Student: Which surface of the target does this antibody Fv cover? The target is ribosome-binding factor A from a Tissierellia bacterium.

Target sequence: MSDKRIRRIAEEIKKTVSSLILKDLKDPRIDQMASITHVEVSRDYSIAKIYVSTFDQDLMEGTVDGLNSAKGFIKRELSKDLKLRIMPDLIFLSDDSIAKSFELYDILNKVQKEEK

Starting design: VH: EVQLQQSGPELVQPGASVKISCKTSGYTIADQLMHWVKQSHGKSLEWIGGILADINLISYKQSFKDKATLTVDKSSSTAYMELNSLTSEDSAVYYCATGQGVYWGQGTLVTVSA VL: DILLTQSPAILSVSPGERVSFSCRASQSVGYNLHWFQQRINGSPRLLIEYADLLMSGIPSRFSGSGSGTDFTLTINSVESEDIADYYCQQENGNLRTFGSGTKLEIK

Here is the predicted structure of the unmutated complex.
Amino acid sequence: MSDKRIRRIAEEIKKTVSSLILKDLKDPRIDQMASITHVEVSRDYSIAKIYVSTFDQDLMEGTVDGLNSAKGFIKRELSKDLKLRIMPDLIFLSDDSIAKSFELYDILNKVQKEEK
Amino acid sequence: EVQLQQSGPELVQPGASVKISCKTSGYTIADQLMHWVKQSHGKSLEWIGGILADINLISYKQSFKDKATLTVDKSSSTAYMELNSLTSEDSAVYYCATGQGVYWGQGTLVTVSA
Amino acid sequence: DILLTQSPAILSVSPGERVSFSCRASQSVGYNLHWFQQRINGSPRLLIEYADLLMSGIPSRFSGSGSGTDFTLTINSVESEDIADYYCQQENGNLRTFGSGTKLEIK
């Protein structure tokens, strides 16, 4: 099924990119402890959105910028490992879901204290 | 097959605005980056910006940040670029292109009268 | 902004000859360098992405090489249909820049 294939491709991208972050990417902007939280591959295999999280939010912007600047290297390594006939374009994005959860928590606490 | 069809040539006065359309078929417009490129007569290509409508990601070259506005109407599968405060330096052919530039529109000639 | 310098501005060669196009970046772009062809009155056409990945449907006489700041597009045996302008493009994050272009002429 195409859905299972998309999920398998997303998992292989996540695995390979995580390994590259730890071992092979040398850009000093990239936090070597950054994690890939999830990968979304479009149905036509044209694009892969790769979501990145850093423990220190101050490193997030630099890490995402560094990873997007390394797209060429990452795409070449993916083509070696995954043997895909269609190689999606890559876009690295910040996963700020933890920060958004804290912002929502703060908003809810303020509303409850004001009782409006 | 993927096709990008741009709106026709525009002849406009200085100070006016123009909105160029790029209608897509053969794929989902929101799933790929749509790029816009300027080419003045006899000059090289100049990237203006790109939009990925699925996540509302819009990027501009700094020199076009106050000149161009990129939008997508998902229901009509049409991308738009609006250029404001036109001068003779804006006279050019403008292209839309998908992804890494695999598919290109035919170009839209904009001429700003003196 | 990252500047791309293409040299020479014009290449003039005979059919069947090997030709190379040079593109230099003002700072390292890794492998994030793409090559386009534009024939007279045509839209640009992507030949090579990410330095050396040949696009589907592009003849195998085209190849790319390089990384960092120095990149080369090569046609190993020029054909008359290759008369065109050739542009390099770099990608840094979500931003892009084109080079000045090299015109290929056939003697």

Tutor: The light chain covers a helix bearing the positively charged Lys71, Lys75 and Arg76, while the heavy chain lies against strands carrying Lys49, Asp89 and Leu93. All structures and binding outcomes here are computed rather than measured. Binder residues take H: for heavy or L: for light, target residues have no prefix, and numbering is sequential along each chain. Each mutant is compared with the baseline, the best design so far.

Student: How would you characterise the impact of H:p.Gln32Leu/L:p.Asn94Phe on the bound state?

Tutor: The predicted bound state is essentially unaltered, so the baseline stays. L:Phe94 rests against Ile91, which the asparagine only grazes, but H:Leu32 loses the glutamine's contact with Ser46, and H:Asp31 leaves Ser42. Gain and loss may cancel.

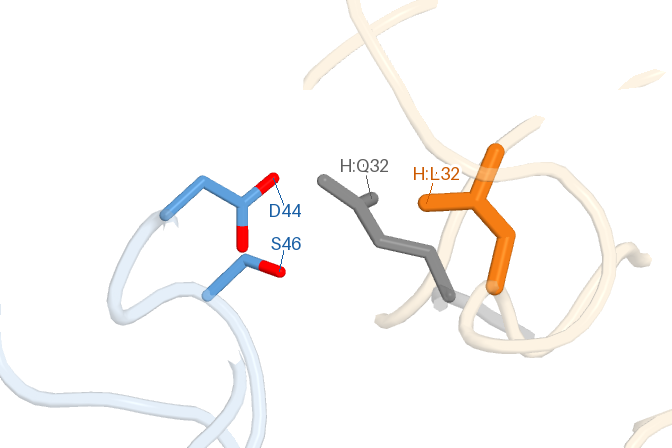
H:p.Gln32Leu is shown near Asp44 and Ser46, with the old side chain gray, the new one orange and target residues blue. In every panel, a dashed line is a polar contact in that particular model; some don't hold up in repeat predictions, and the text doesn't count them.

Student: In which direction does L:p.Asn32Asp/L:p.Gly93Asp push binding?

Tutor: Sharply downward in the prediction, with no reliable pose. L:Asn32 hydrogen-bonds to the backbone of Asn68, Ser69 and Gly72. Aspartate lacks the amide that can donate to backbone carbonyls, a plausible cause, though the two mutations cannot be separated.

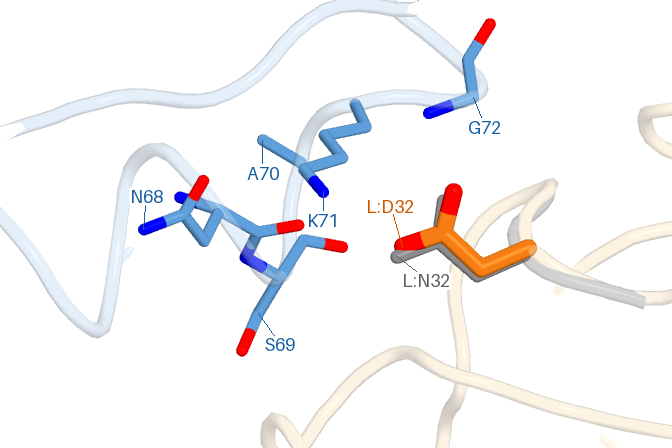
L:p.Asn32Asp is laid onto the earlier pose beside Asn68, Ser69 and Gly72.

Student: Tell me plainly whether H:p.Ile55Thr helps or harms binding.

Tutor: Neither, really, as modelled. The isoleucine lies against Lys49 and Leu93, whereas the smaller, polar threonine just brushes Tyr51 and Leu93. H:Gln32 also leaves Ser46, but a new salt bridge from H:Asp31 to Lys49 may compensate.

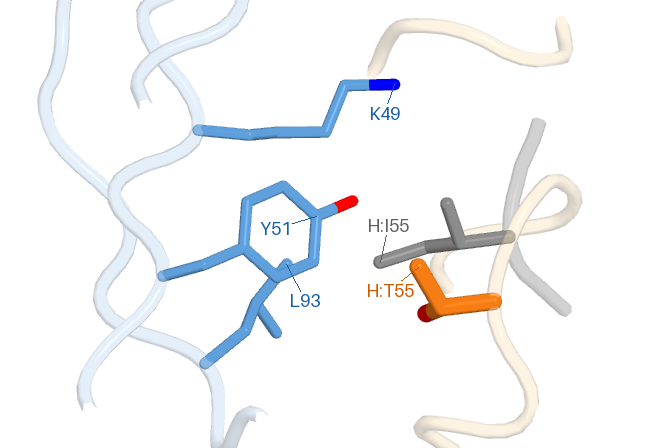
H:p.Ile55Thr is shown with Lys49, Tyr51 and Leu93.

Student: Would ordering H:p.Ile55Val/L:p.Asn94Phe give me a better binder than I have now?

Tutor: Yes, a better predicted binder, and both mutations enter the baseline. In CDR-H2, valine keeps Leu93 but gives up Lys49. In CDR-L3, phenylalanine settles against Asn68 and Ile91. Burying that ring may outweigh losing the H:Gln32 contact with Ser46 and the L:Asn32 bond to Asn68. Still, its earlier pairing brings no gain, so neither mutation earns sole credit.

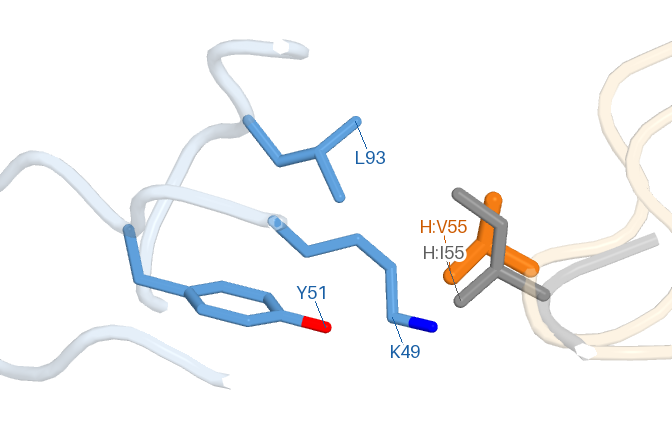
H:p.Ile55Val is shown near Lys49, Tyr51 and Leu93, with the old binder laid onto the new pose.

Student: Does H:p.Leu57His weaken binding?

Tutor: No, it strengthens predicted binding and is carried forward. Neither side chain at this CDR-H2 position touches the target consistently, so the benefit seems indirect. The pose shifts: H:Leu52 meets Leu93, L:Asn32 regains its bond to Asn68, and the L:Gly93 backbone hydrogen-bonds to Ser69.

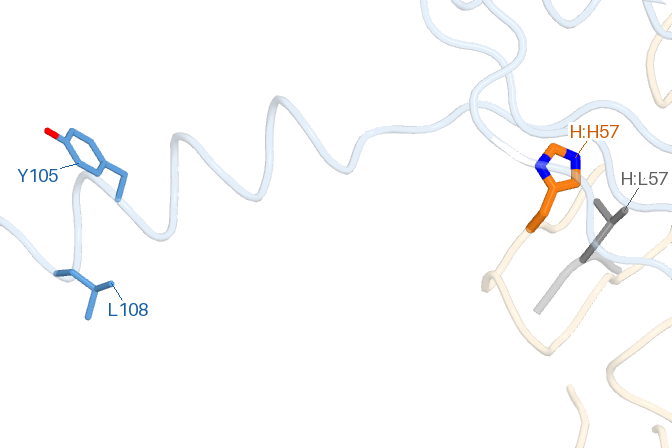
H:p.Leu57His is shown with Tyr105 and Leu108.

Student: What does H:p.Gly99Leu do to the bound state?

Tutor: The modelled bound state is destabilised. This CDR-H3 glycine has no lasting target contact, and leucine hardly reaches Ser46. L:Glu91 gains packing against Lys71, but H:Leu52 loses Leu93. The added bulk may disturb the loop for little return.

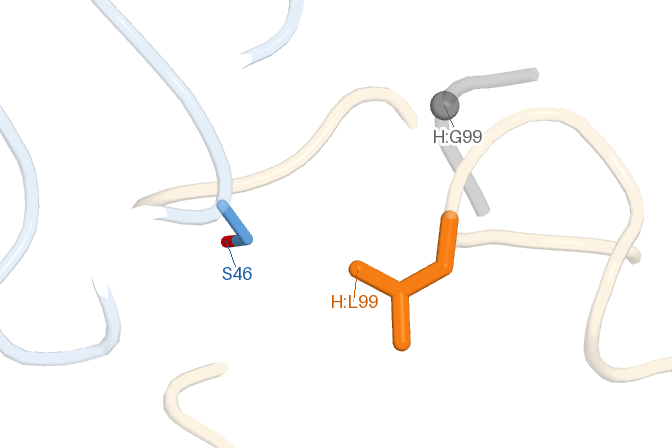
H:p.Gly99Leu is shown beside Ser46.

Student: Which way does L:p.Asp52Asn/L:p.Phe94Leu push binding?

Tutor: Downward, by prediction. In CDR-L2, the salt bridge to Arg76 becomes a hydrogen bond from a neutral amide. L:Leu94 touches Asn68 and Ile91, where the baseline's ring touches Val64 and Ile91, and H:Asp54 approaches the similarly charged Glu40. Either mutation could be responsible.

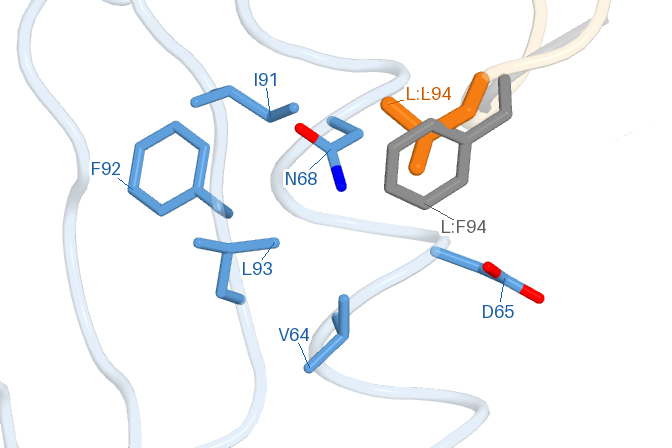
L:p.Phe94Leu is shown among Val64, Asn68, Ile91 and Leu93.

Student: Does L:p.Asn32Lys help or harm?

Tutor: It harms predicted binding greatly, and the binder cannot be placed with confidence. The short CDR-L1 amide bonds to the helix backbone at Asn68, Ser69 and Gly72. Lysine can donate hydrogen bonds too, but is probably too long for that geometry.

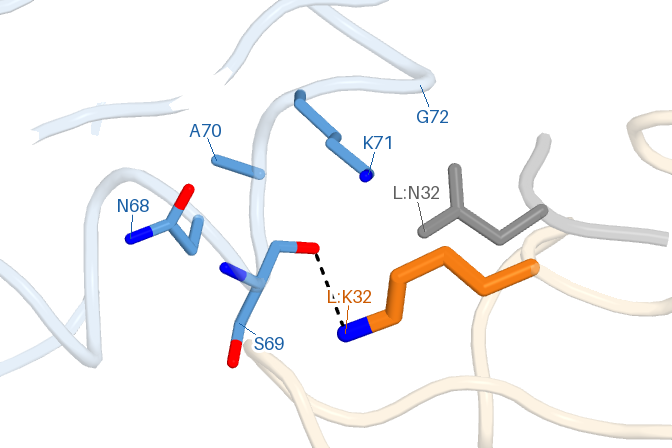
L:p.Asn32Lys is shown beside Asn68, Ser69 and Gly72.

Student: Would L:p.Tyr31Asn give me a better binder?

Tutor: No, a worse one is expected. This CDR-L1 tyrosine spreads across Gly72, Phe73 and Arg76. Asparagine reaches only Gly72, and neighbouring L:Asn32 loses its bond to Asn68. A broad ring probably suits the open surface that a glycine leaves on a helix.

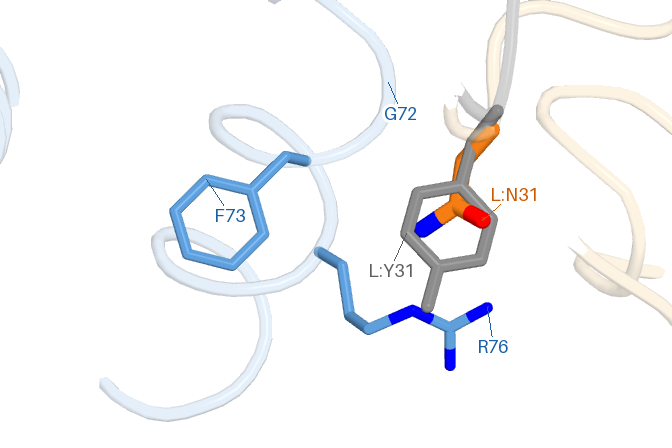
L:p.Tyr31Asn is shown with Gly72, Phe73 and Arg76.

Student: Does H:p.Gln100Asn weaken binding?

Tutor: No, computed binding strengthens, and this becomes the baseline. The CDR-H3 glutamine merely leans on Asp89, whereas asparagine, one methylene shorter, hydrogen-bonds to it. L:Tyr50 also gains packing against Asp89, and L:Asn92 bonds to Arg29. The shorter reach seems to position the amide better.

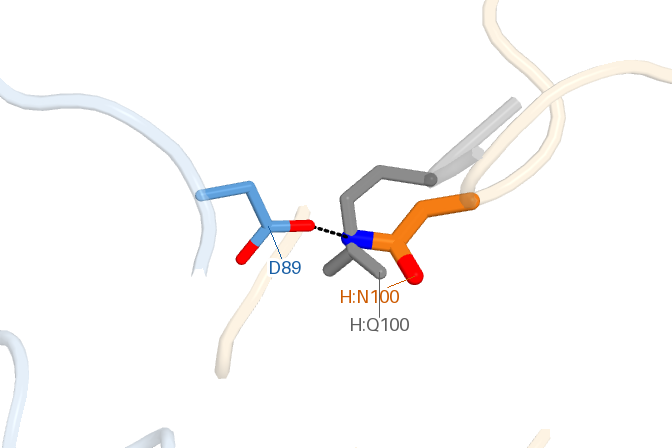
H:p.Gln100Asn is shown beside Asp89.

Student: How does H:p.Asn56Pro/L:p.Tyr50Phe affect the bound state?

Tutor: It is strongly destabilised in the prediction. In CDR-L2, phenylalanine still covers Lys71, Gly72 and Lys75 and adds a backbone hydrogen bond to Arg76, but without the hydroxyl it loses Asp89. H:Leu52 also loses Leu93, and L:Asn92 loses Arg29. Neither H:Asn56 nor its replacement holds a target contact, yet proline could distort CDR-H2, so the blame is unresolved.

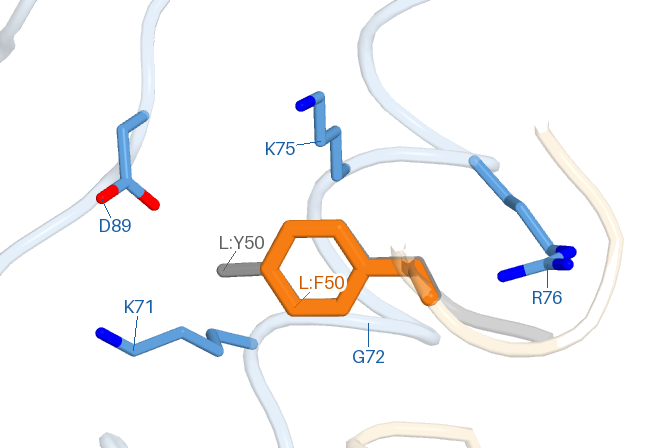
L:p.Tyr50Phe is shown with Lys71, Gly72, Lys75, Arg76 and Asp89.

Student: Plainly, does H:p.Asp31Ser help or harm?

Tutor: Neither, by prediction, so the baseline stands. The CDR-H1 aspartate forms a salt bridge with Lys49, while serine only skims Ile47 and Lys49. That bridge looks dispensable, perhaps because H:Asp54 also pairs with the lysine.

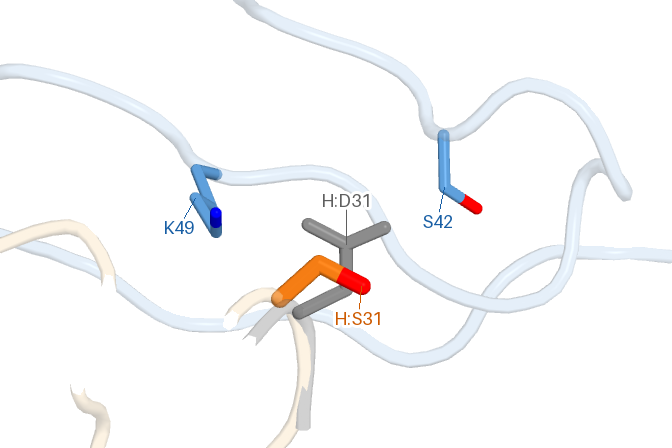
H:p.Asp31Ser is shown near Ser42 and Lys49.

Student: Would ordering L:p.Glu91Arg get me a better binder?

Tutor: No, a worse one, as modelled. The CDR-L3 glutamate forms a salt bridge with Lys71. Reversing the charge removes that attraction, and the binder adopts a different pose, with a backbone hydrogen bond between L:Arg91 and Lys75.

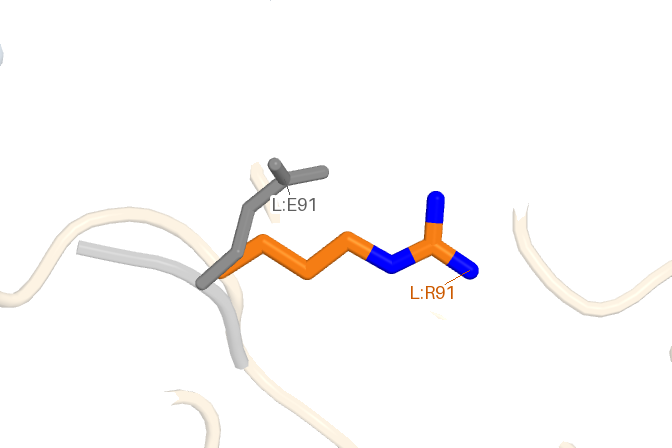
L:p.Glu91Arg is shown with the old binder laid onto the new pose.

Student: Does H:p.Val55His weaken binding?

Tutor: No, predicted binding looks unaffected, and valine stays. Histidine keeps Leu93, adds packing against Lys49 and Tyr51, and hydrogen-bonds to Tyr51, while the H:Ala30 backbone bonds to Lys49. However, H:Asp31 loses its salt bridge and H:Leu52 leaves Ile91, apparently an even trade.

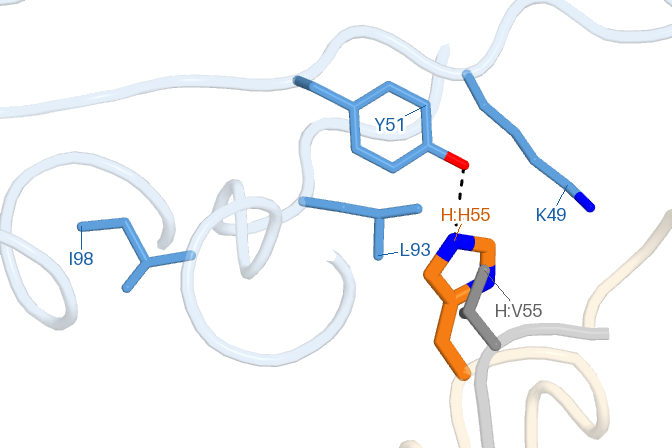
H:p.Val55His is shown with Lys49, Tyr51, Leu93 and Ile98.

Student: What is the impact of L:p.Val29Leu on the bound state?

Tutor: The computed bound state is greatly destabilised. Both side chains at this CDR-L1 position only graze Ser69, so local contacts don't explain it. Farther away, H:Asp31 gains Ser42, but H:Leu52 loses Ile91 and Leu93, and H:Val55 loses Leu93. Leucine may reshape its loop and unsettle the heavy chain's hydrophobic contacts.

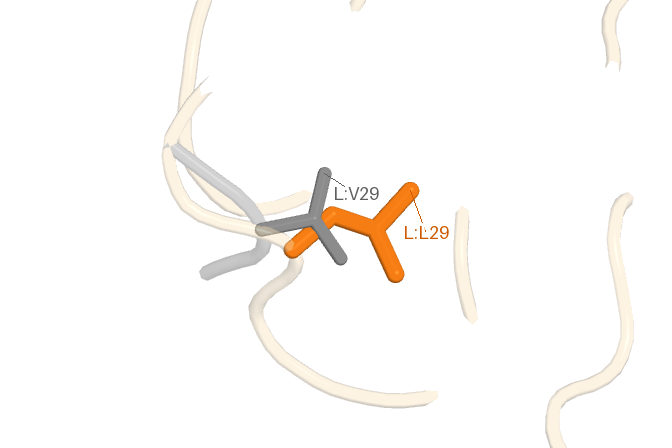
L:p.Val29Leu is shown in close-up.

Student: In which direction does L:p.Tyr50Leu push binding?

Tutor: Steeply downward in the prediction, leaving no trustworthy pose. Tyrosine lies across Lys71, Gly72, Lys75 and Asp89 and hydrogen-bonds to that aspartate. Leucine offers neither a flat ring nor a hydroxyl, so it presumably cannot link helix and strand in the same way.

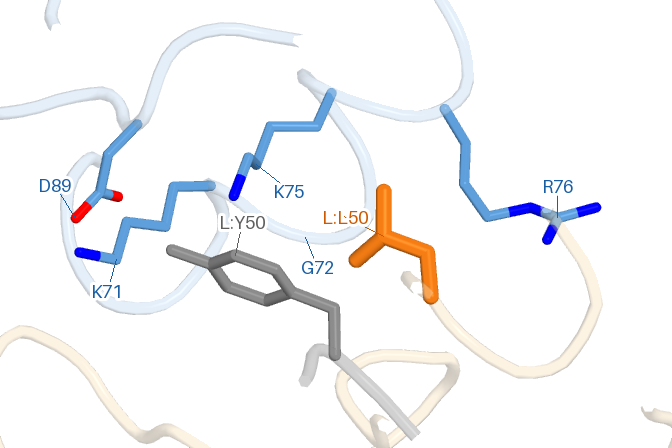
L:p.Tyr50Leu is shown with Lys71, Gly72, Lys75 and Asp89.

Student: Tell me whether L:p.Gly93His helps or harms.

Tutor: It harms modelled binding severely. The glycine's backbone bond to Ser69 gives way to histidine packing and hydrogen bonding with Asp65. L:Leu53 gains Lys75, but L:Asn92 loses Arg29, L:Phe94 loses Val64 and H:Leu52 loses Leu93. CDR-L3 may need glycine's small size or flexibility to seat its neighbours.

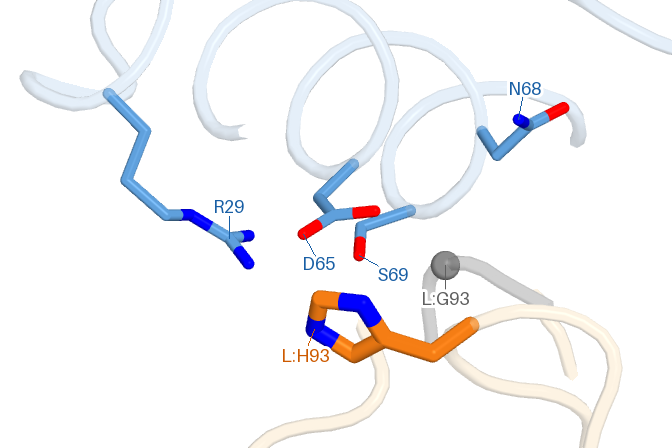
L:p.Gly93His is shown with Arg29, Asp65, Asn68 and Ser69.

Student: Would L:p.Glu91Ser give me a better binder than the baseline?

Tutor: No, a far worse predicted binder. As with arginine, the Lys71 salt bridge disappears, the pose changes and a backbone bond to Lys75 forms. Both results suggest that the acid matters, though these contacts don't explain why neutral serine costs more than a reversed charge.

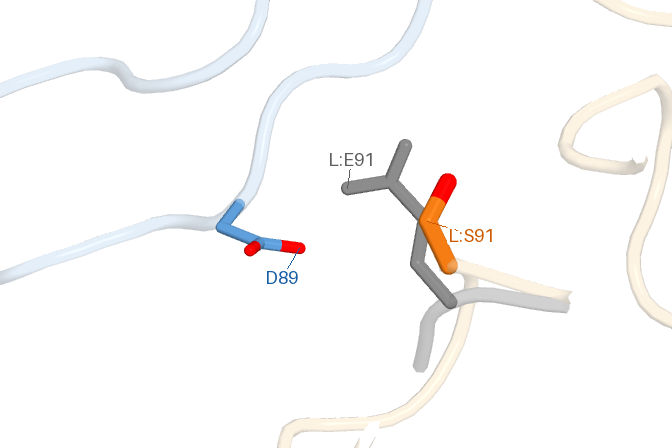
L:p.Glu91Ser is shown near Asp89, with the old binder laid onto the new pose.

Student: Which design comes out best overall?

Tutor: The one carrying H:p.Ile55Val/H:p.Leu57His/H:p.Gln100Asn/L:p.Asn94Phe. It is predicted to bind far better than the starting design, with moderate confidence in its interface.

Final design: VH: EVQLQQSGPELVQPGASVKISCKTSGYTIADQLMHWVKQSHGKSLEWIGGILADVNHISYKQSFKDKATLTVDKSSSTAYMELNSLTSEDSAVYYCATGNGVYWGQGTLVTVSA VL: DILLTQSPAILSVSPGERVSFSCRASQSVGYNLHWFQQRINGSPRLLIEYADLLMSGIPSRFSGSGSGTDFTLTINSVESEDIADYYCQQENGFLRTFGSGTKLEIK

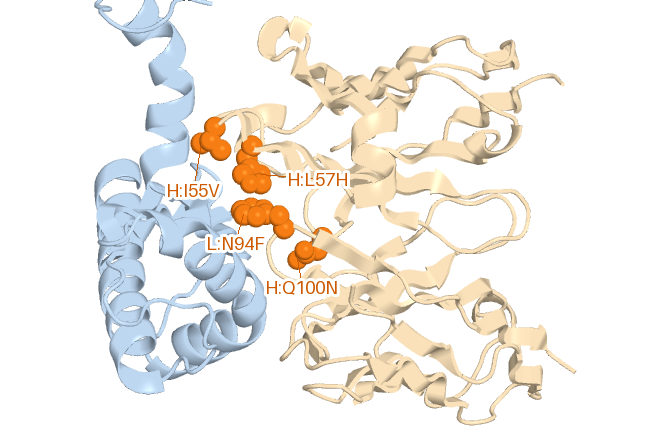
The final complex shows the target in pale blue, the binder in pale orange and the side chains that differ from the start as orange spheres.

Student: What does this target want from a binder?

Tutor: Along the helix, the predictions favor tyrosines at L:31 and L:50, with a short amide at L:32 to bond to the backbone. They also favor acids facing the basic residues, most clearly L:Glu91 opposite Lys71. L:Asp52 pairs with Arg76 and L:Glu49 with Lys75, though neither is tested alone.

On the strands, they favor hydrophobic cover for Ile91 and Leu93 from H:Leu52, H:Val55 and L:Phe94, plus asparagine at H:100 to bond to Asp89. H:His57 seems to help indirectly, while H:31 and H:55 tolerate some variety.

They argue against adding bulk at H:Gly99, L:Gly93 or L:Val29, putting a charge at L:32, shrinking either tyrosine, or removing the acid at L:91.